Tuning an antibody Fv against a BrnT family toxin

The target is a BrnT family toxin from Cyanophyceae, possibly one domain of the full protein. Its binding site spans helices, strands and a short stretch of loop.

Target sequence: MYVYTNNVDVVWDPEKARLNLKKHGVRFSDAETVLFDPNALTREDMDSEGEQRFVTVGMDAGDHILVVVYTYRGEYIRLISARSATKREISSRRLSKRRTGSTGML

Starting Fv: VH: EVQLVESGGGLVQPGGSLRLSCAASGFDFGEYDFNWVRQAPGKGLEWVSWIEDTGIVMYYADSVKGRFTISRDNAKNSLSLQMNSLRDEDTAVYYCARDGGGDDDEGPVVWGQGTTVTVSS VL: DIQMTQSPSSVSASVGDRVTITCRASQGIDDELAWYQQKPGKAPKFLIYAADNLDSGVPSRFSGSGSGTDFTLTISSLQPEDFATYYCLQNYDQVLTFGGGTKVEIK

Computed backbone of the complex, before any changes:
Amino acid sequence: MYVYTNNVDVVWDPEKARLNLKKHGVRFSDAETVLFDPNALTREDMDSEGEQRFVTVGMDAGDHILVVVYTYRGEYIRLISARSATKREISSRRLSKRRTGSTGML
Amino acid sequence: EVQLVESGGGLVQPGGSLRLSCAASGFDFGEYDFNWVRQAPGKGLEWVSWIEDTGIVMYYADSVKGRFTISRDNAKNSLSLQMNSLRDEDTAVYYCARDGGGDDDEGPVVWGQGTTVTVSS
Amino acid sequence: DIQMTQSPSSVSASVGDRVTITCRASQGIDDELAWYQQKPGKAPKFLIYAADNLDSGVPSRFSGSGSGTDFTLTISSLQPEDFATYYCLQNYDQVLTFGGGTKVEIK
Repeated sequence: MYVYTNNVDVVWDPEKARLNLKKHGVRFSDAETVLFDPNALTREDMDSEGEQRFVTVGMDAGDHILVVVYTYRGEYIRLISARSATKREISSRRLSKRRTGSTGML
Repeated sequence: EVQLVESGGGLVQPGGSLRLSCAASGFDFGEYDFNWVRQAPGKGLEWVSWIEDTGIVMYYADSVKGRFTISRDNAKNSLSLQMNSLRDEDTAVYYCARDGGGDDDEGPVVWGQGTTVTVSS
Repeated sequence: DIQMTQSPSSVSASVGDRVTITCRASQGIDDELAWYQQKPGKAPKFLIYAADNLDSGVPSRFSGSGSGTDFTLTISSLQPEDFATYYCLQNYDQVLTFGGGTKVEIK
């Protein structure tokens, strides 16, 4: 079962984490806990340079619904940004779970 | 005072590309999310895409996913829509629209005048 | 996607008439519904948010009501400048959807 694993390290640029906290009030250390939410919904996306990245909407350890953007760097995950989900994003997550009956995908 | 001005529309063949721009003034551009909304001749309004204030998260209508890319440049107060693999059904007036401020996501509130895209053989 | 069914598709009315336009969502959207007015050749104008809140500067003859799936826009006394097409929009889901529009014609 790969529901969770200590094999996947989560890393980030400290300056990006500082700027993210200032702008969004969300620490990357809290945001990484979203990646272990079994009810999180994740979609694959592309940035403006064509590089793959992932957007996860889920609950952190403090019961906040966040939007966490990240990419894979070899065997680890690098966080790019994290913020509170908007009202529409919360509603869309709720609808997606009801409509599909599945989790883990947006 | 608040203004949104679209540009970049024109005539293009099917399979072609166009890039639309929306120049914003009169408000703090970086504090707002934005939408593109289009309207085919004689038809109703259709939402196309949305972009977060930081430019990091984007959503698209299924009809344009993989073909259209929304982006923004907060330093230049501009919003863009790159349209690739254009089809006849993409013919429309394209509006940029500012979403509601702050935490409220009220949808399109302030609209530009629109720019016309015509996709024709 | 949430489907928005708007009716009637058109209405012809006299100045001073009460006009009612309806919008139905294919599933519950709480009060997350907006109304827009669009005149020929112009961009849409934002009228009402959260089902029943008038945007600043919108005349008080406009009102909105409803929650859940059934919503109405009412013009209590139609004026010549109200000739336009009206659209509802659900903004509950991140995939936004408009109703098909209602054209209001002044006799």

The site is rich in positive charge, including target K23, R83, K87 and R88, while V55, V67, V69 and I80 add hydrophobic surface. Binder residues are marked HC for heavy chain or LC for light chain, and numbered sequentially along each. All structures and binding effects here are computed, with none tested experimentally. Each round modifies the current lead, initially the starting Fv.

Round 1. Does HC V57→I/D105→E leave binding intact?

Prediction: No, it impairs binding. HC D105 hydrogen-bonds to target T86 and R88 and rests against K87, whereas the longer glutamate finds no stable partner. HC 57 only grazes the target either way, and links to target K23, R43 and R53 also vanish. Losing the aspartate's network is a plausible cause, though neither swap is isolated.

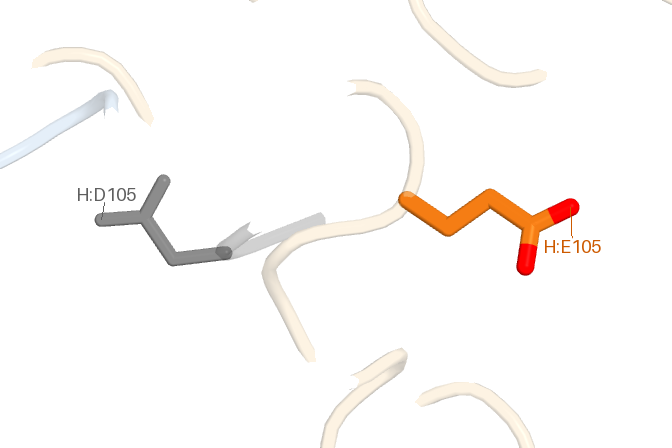
HC D105→E, old binder overlaid on the new pose, with old side chain gray and new orange; target residues, blue in close-ups, are out of range here. Each close-up shows one of several predicted models, with close polar atoms joined by dashes; the description keeps to bonds found in a majority of the models.

Round 2. Can I order LC E32→W/L96→Q without worrying about losing binding?

Prediction: No, binding likely drops sharply. LC E32 forms a salt bridge with target K87, and LC L96 lies against target R88. The variant has no reliable pose, but removing both a complementary charge and a nonpolar contact could explain the loss.

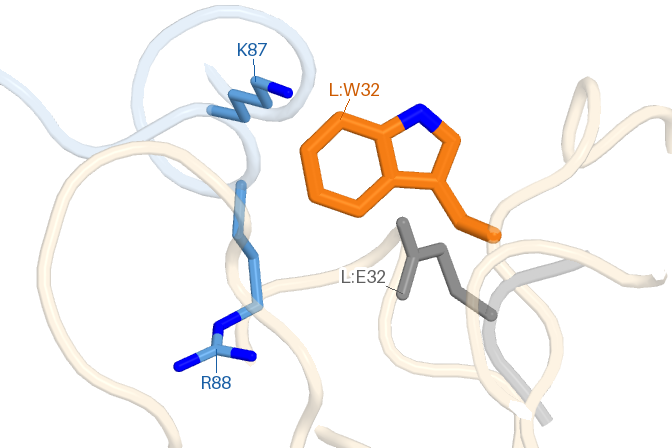
LC E32→W with target K87 and R88.

Round 3. Is HC T54→E/LC Y92→T/LC D93→P deleterious to binding?

Prediction: Yes, strongly deleterious. LC Y92 contacts target S91, R94 and L95, LC D93 hydrogen-bonds to target S92, and HC T54 skims target K23 and H24. The variant cannot be placed with confidence. Threonine may cover too little of the helix, and proline may distort the loop.

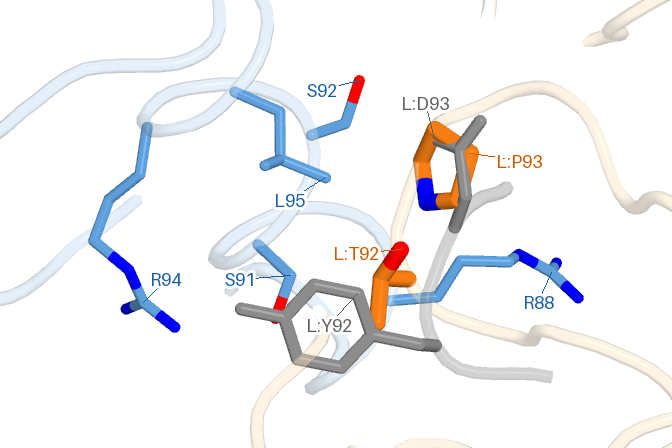
LC Y92→T/D93→P with target R88, S91, S92, R94 and L95.

Round 4. What verdict would you give HC D53→S?

Prediction: Neutral; binding is about flat. Serine gives up the salt bridge to target K23, and LC Q94 loses a hydrogen bond to target R88. Both links appear dispensable here. The starting Fv remains the current lead.

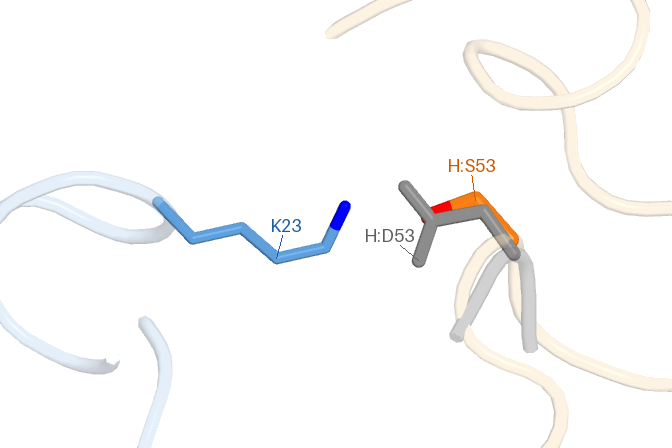
HC D53→S with target K23.

Round 5. Does HC Y59→G/LC Q27→N/LC Y92→E leave binding intact?

Prediction: No, it impairs binding severely. HC Y59 sits against target R43 and E89, and LC Y92 against target S91 and L95, while LC Q27 is peripheral. No dependable pose emerges, perhaps because two aromatic surfaces disappear at once.

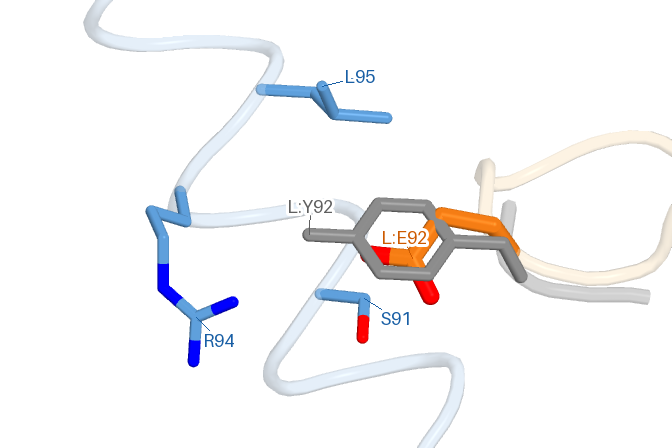
LC Y92→E overlaid on the earlier pose, with target S91, R94 and L95.

Round 6. Can I order HC I56→Y without risking binding?

Prediction: Yes, binding should improve. Isoleucine touches target V69 and S81. Tyrosine keeps both and adds packing against R53 and I80, although the backbone hydrogen bond to R53 goes. HC V57 also settles onto target V55, while LC E32 loses its packing against target K87. The broader ring seems to cover the strands better. This becomes the current lead.

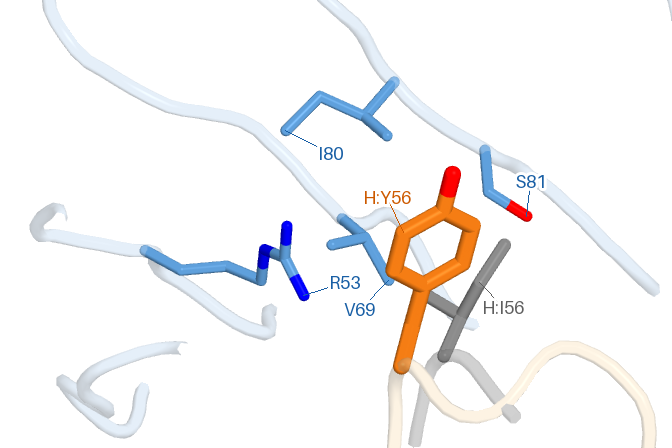
HC I56→Y with target R53, V69, I80 and S81.

Round 7. Is HC V57→F/HC G107→N/LC Y92→V deleterious to binding?

Prediction: Yes, highly deleterious. HC V57 meets target V55, HC G107 brushes target R88, and LC Y92 holds the helix around target S91. The new pose is uncertain, so crowding by phenylalanine or asparagine and lost reach with valine are only possible explanations.

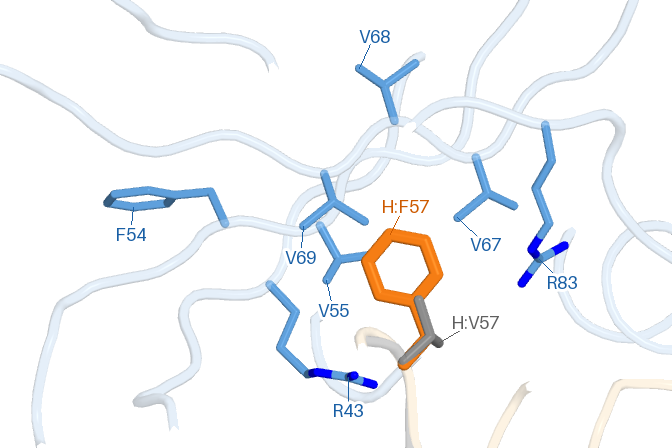
HC V57→F overlaid on the earlier pose, with target residues including V55, V67 and V69.

Round 8. What is the verdict on HC Y56→Q/HC D105→W/LC D93→Y?

Prediction: Unfavourable; binding goes far down. These swaps replace the ring on the target's strands, the aspartate bonded to target T86 through R88, and a hydrogen-bond partner of target S92. Any could matter, and there is no trustworthy pose to help separate them.

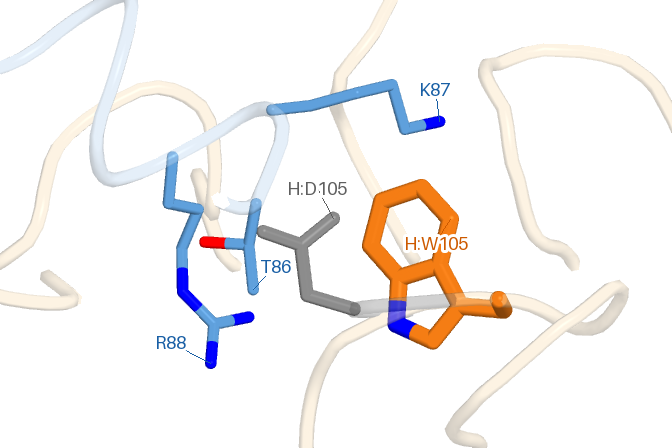
HC D105→W overlaid on the earlier pose, with target T86, K87 and R88.

Round 9. Does HC W50→Y leave binding intact?

Prediction: No, it weakens binding. Tryptophan lightly contacts target R83, R88 and E89, and tyrosine reaches only R88. Although LC Q94 gains packing against target S92, HC E52 loses packing against target R83, and HC D105 loses part of its hold on target K87 and R88. The larger ring may support other residues' contacts.

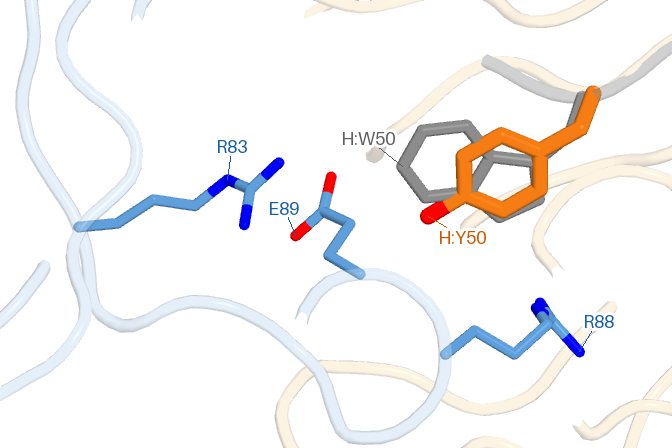
HC W50→Y with target R83, R88 and E89.

Round 10. Can I order HC D53→S/D105→P without worrying about binding?

Prediction: No, binding likely falls steeply. The aspartates engage target K23 and T86 through R88 respectively, and no convincing pose forms without them. Since HC D53→S is neutral alone in round 4, proline is the likelier cause. It lacks both the carboxylate and a backbone NH for hydrogen bonding.

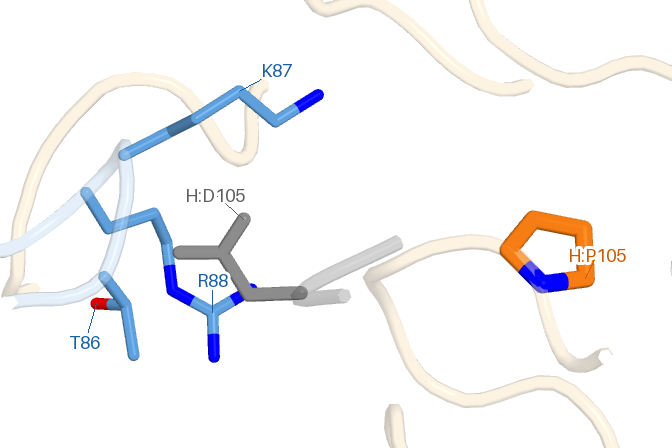
HC D105→P overlaid on the earlier pose, with target T86, K87 and R88.

Round 11. Is LC Y92→F/D93→V deleterious to binding?

Prediction: No; it is advantageous. Phenylalanine retains the packing and backbone hydrogen bond to target S91, and valine lies against S91 and S92. Hydrogen bonds to target R94 and S92 drop out, as does packing against L95 in this model. The helix may prefer nonpolar partners, though the swaps share the credit. Both join the current lead.

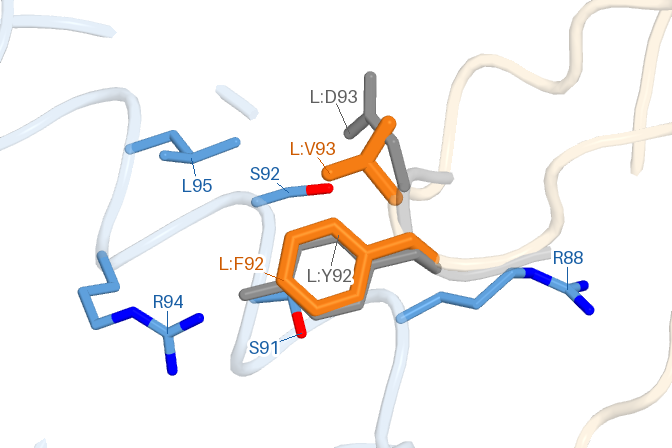
LC Y92→F/D93→V with target R88, S91, S92, R94 and L95.

Round 12. What verdict would you give HC D105→Q/LC V93→H?

Prediction: Unfavourable; binding goes down. Glutamine still reaches target T86 and R88 but loses K87. Histidine keeps target S92 but not S91, and LC F92 loses its backbone bond to that serine. A missing negative charge and a poorer fit on the helix may both contribute.

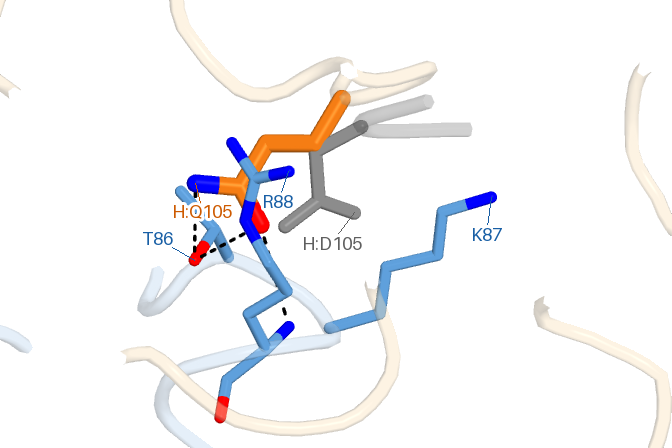
HC D105→Q with target T86, K87 and R88.

Round 13. Does HC E52→D/HC D99→E/LC E32→D leave binding intact?

Prediction: Yes, and it improves it. The three acids keep their salt bridges to target R83, R88 and K87 respectively. HC D53 gains a hydrogen bond to target H24, while HC D105 loses one to target T86 and HC T54 loses packing against target K23. The new lengths may suit the bridges better, but the contacts do not clearly explain the gain. All three swaps carry forward.

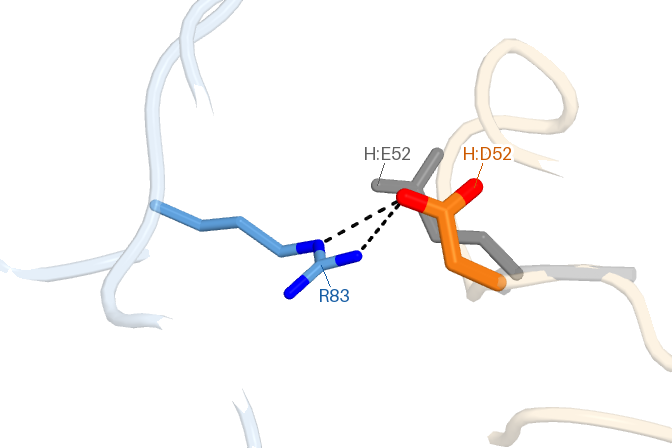
HC E52→D with target R83.

Round 14. Can I order HC Y56→W/LC N91→S/LC L96→R without risking binding?

Prediction: No, binding likely drops a great deal. Tryptophan keeps most strand contacts but loses target S81, and HC Y59 loses its hydrogen bond to target E89. Replacing leucine with arginine puts a positive charge beside target R88. That repulsion may outweigh the contacts that LC S91 and LC Q94 gain with the same residue.

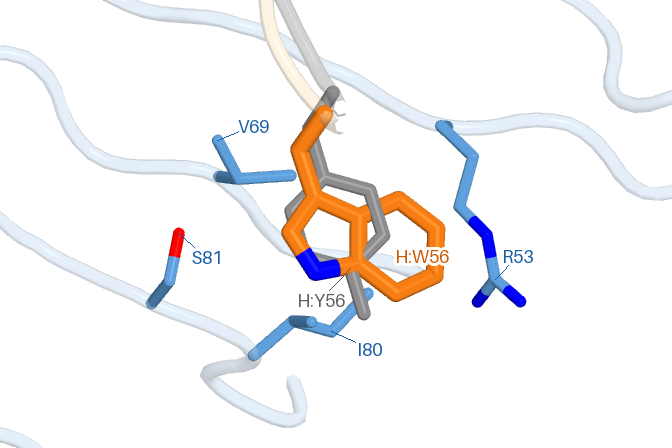
HC Y56→W with target R53, V69, I80 and S81.

Round 15. Is HC Y56→L/E99→Q deleterious to binding?

Prediction: Yes, deleterious. Leucine keeps target V69 but gives up R53, I80 and S81. Uncharged glutamine cannot maintain the salt bridge to target R88, and the bridge from HC D53 to target K23 also breaks. Reduced coverage and lost charge pairing are both plausible causes.

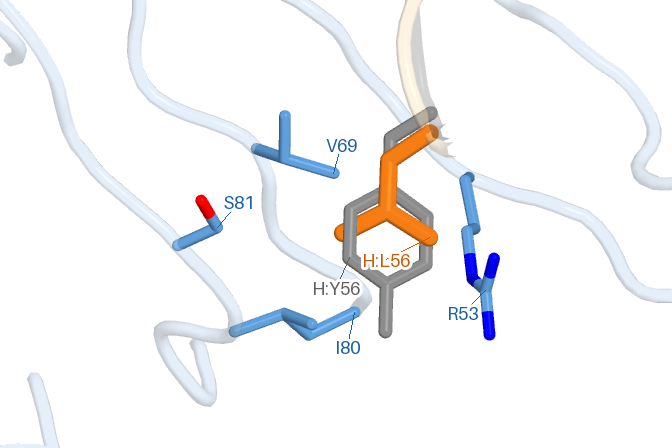
HC Y56→L with target R53, V69, I80 and S81.

Round 16. What is the verdict on LC Q94→D?

Prediction: Neutral; binding is essentially flat. Aspartate keeps the backbone bond to target S92 and adds hydrogen bonds to S92 and the E89 backbone, while LC D31 gains a salt bridge to target K87. The new acid also sits near the negative charge of target E89, which may cancel those gains. The swap is not kept.

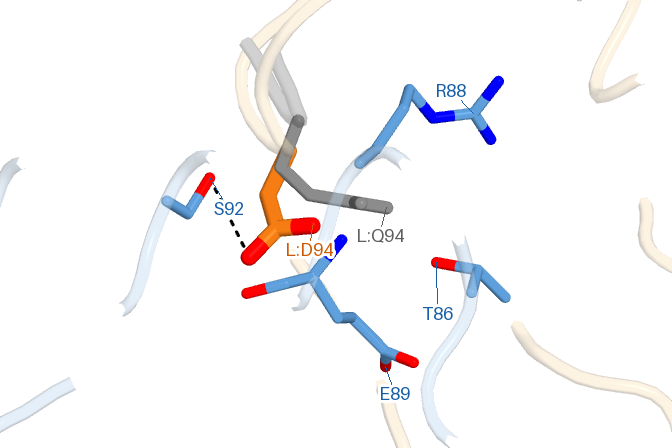
LC Q94→D with target T86, R88, E89 and S92.

The best design is the lead from round 13, carrying HC E52→D/I56→Y/D99→E and LC E32→D/Y92→F/D93→V. It is predicted to bind far better than the starting Fv, with a confidently modelled interface.

Final Fv: VH: EVQLVESGGGLVQPGGSLRLSCAASGFDFGEYDFNWVRQAPGKGLEWVSWIDDTGYVMYYADSVKGRFTISRDNAKNSLSLQMNSLRDEDTAVYYCAREGGGDDDEGPVVWGQGTTVTVSS VL: DIQMTQSPSSVSASVGDRVTITCRASQGIDDDLAWYQQKPGKAPKFLIYAADNLDSGVPSRFSGSGSGTDFTLTISSLQPEDFATYYCLQNFVQVLTFGGGTKVEIK

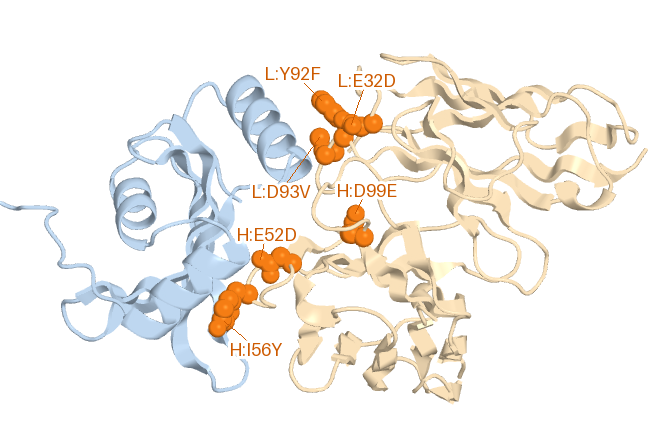
The final complex, target pale blue and binder pale orange, with side chains that differ from the start as orange spheres.

So what does this target want? The predictions favour acids facing its basic residues: HC D52 at target R83, HC E99 at target R88 and LC D32 at target K87. They also favour leaving HC D105 alone. Every variant replacing it fares worse, although each carries other swaps, and in the final model it is HC D104 that holds target T86.

On the strands, the preferred arrangement is tyrosine at HC 56 and a compact valine at HC 57, with HC W50 and Y59 retained nearby. Along the helix, it is an aromatic ring at LC 92, a small nonpolar side chain at LC 93 and leucine at LC 96. The predictions argue against stripping out those rings, neutralising the acids around target K87 and R88, or placing a positive charge beside target R88.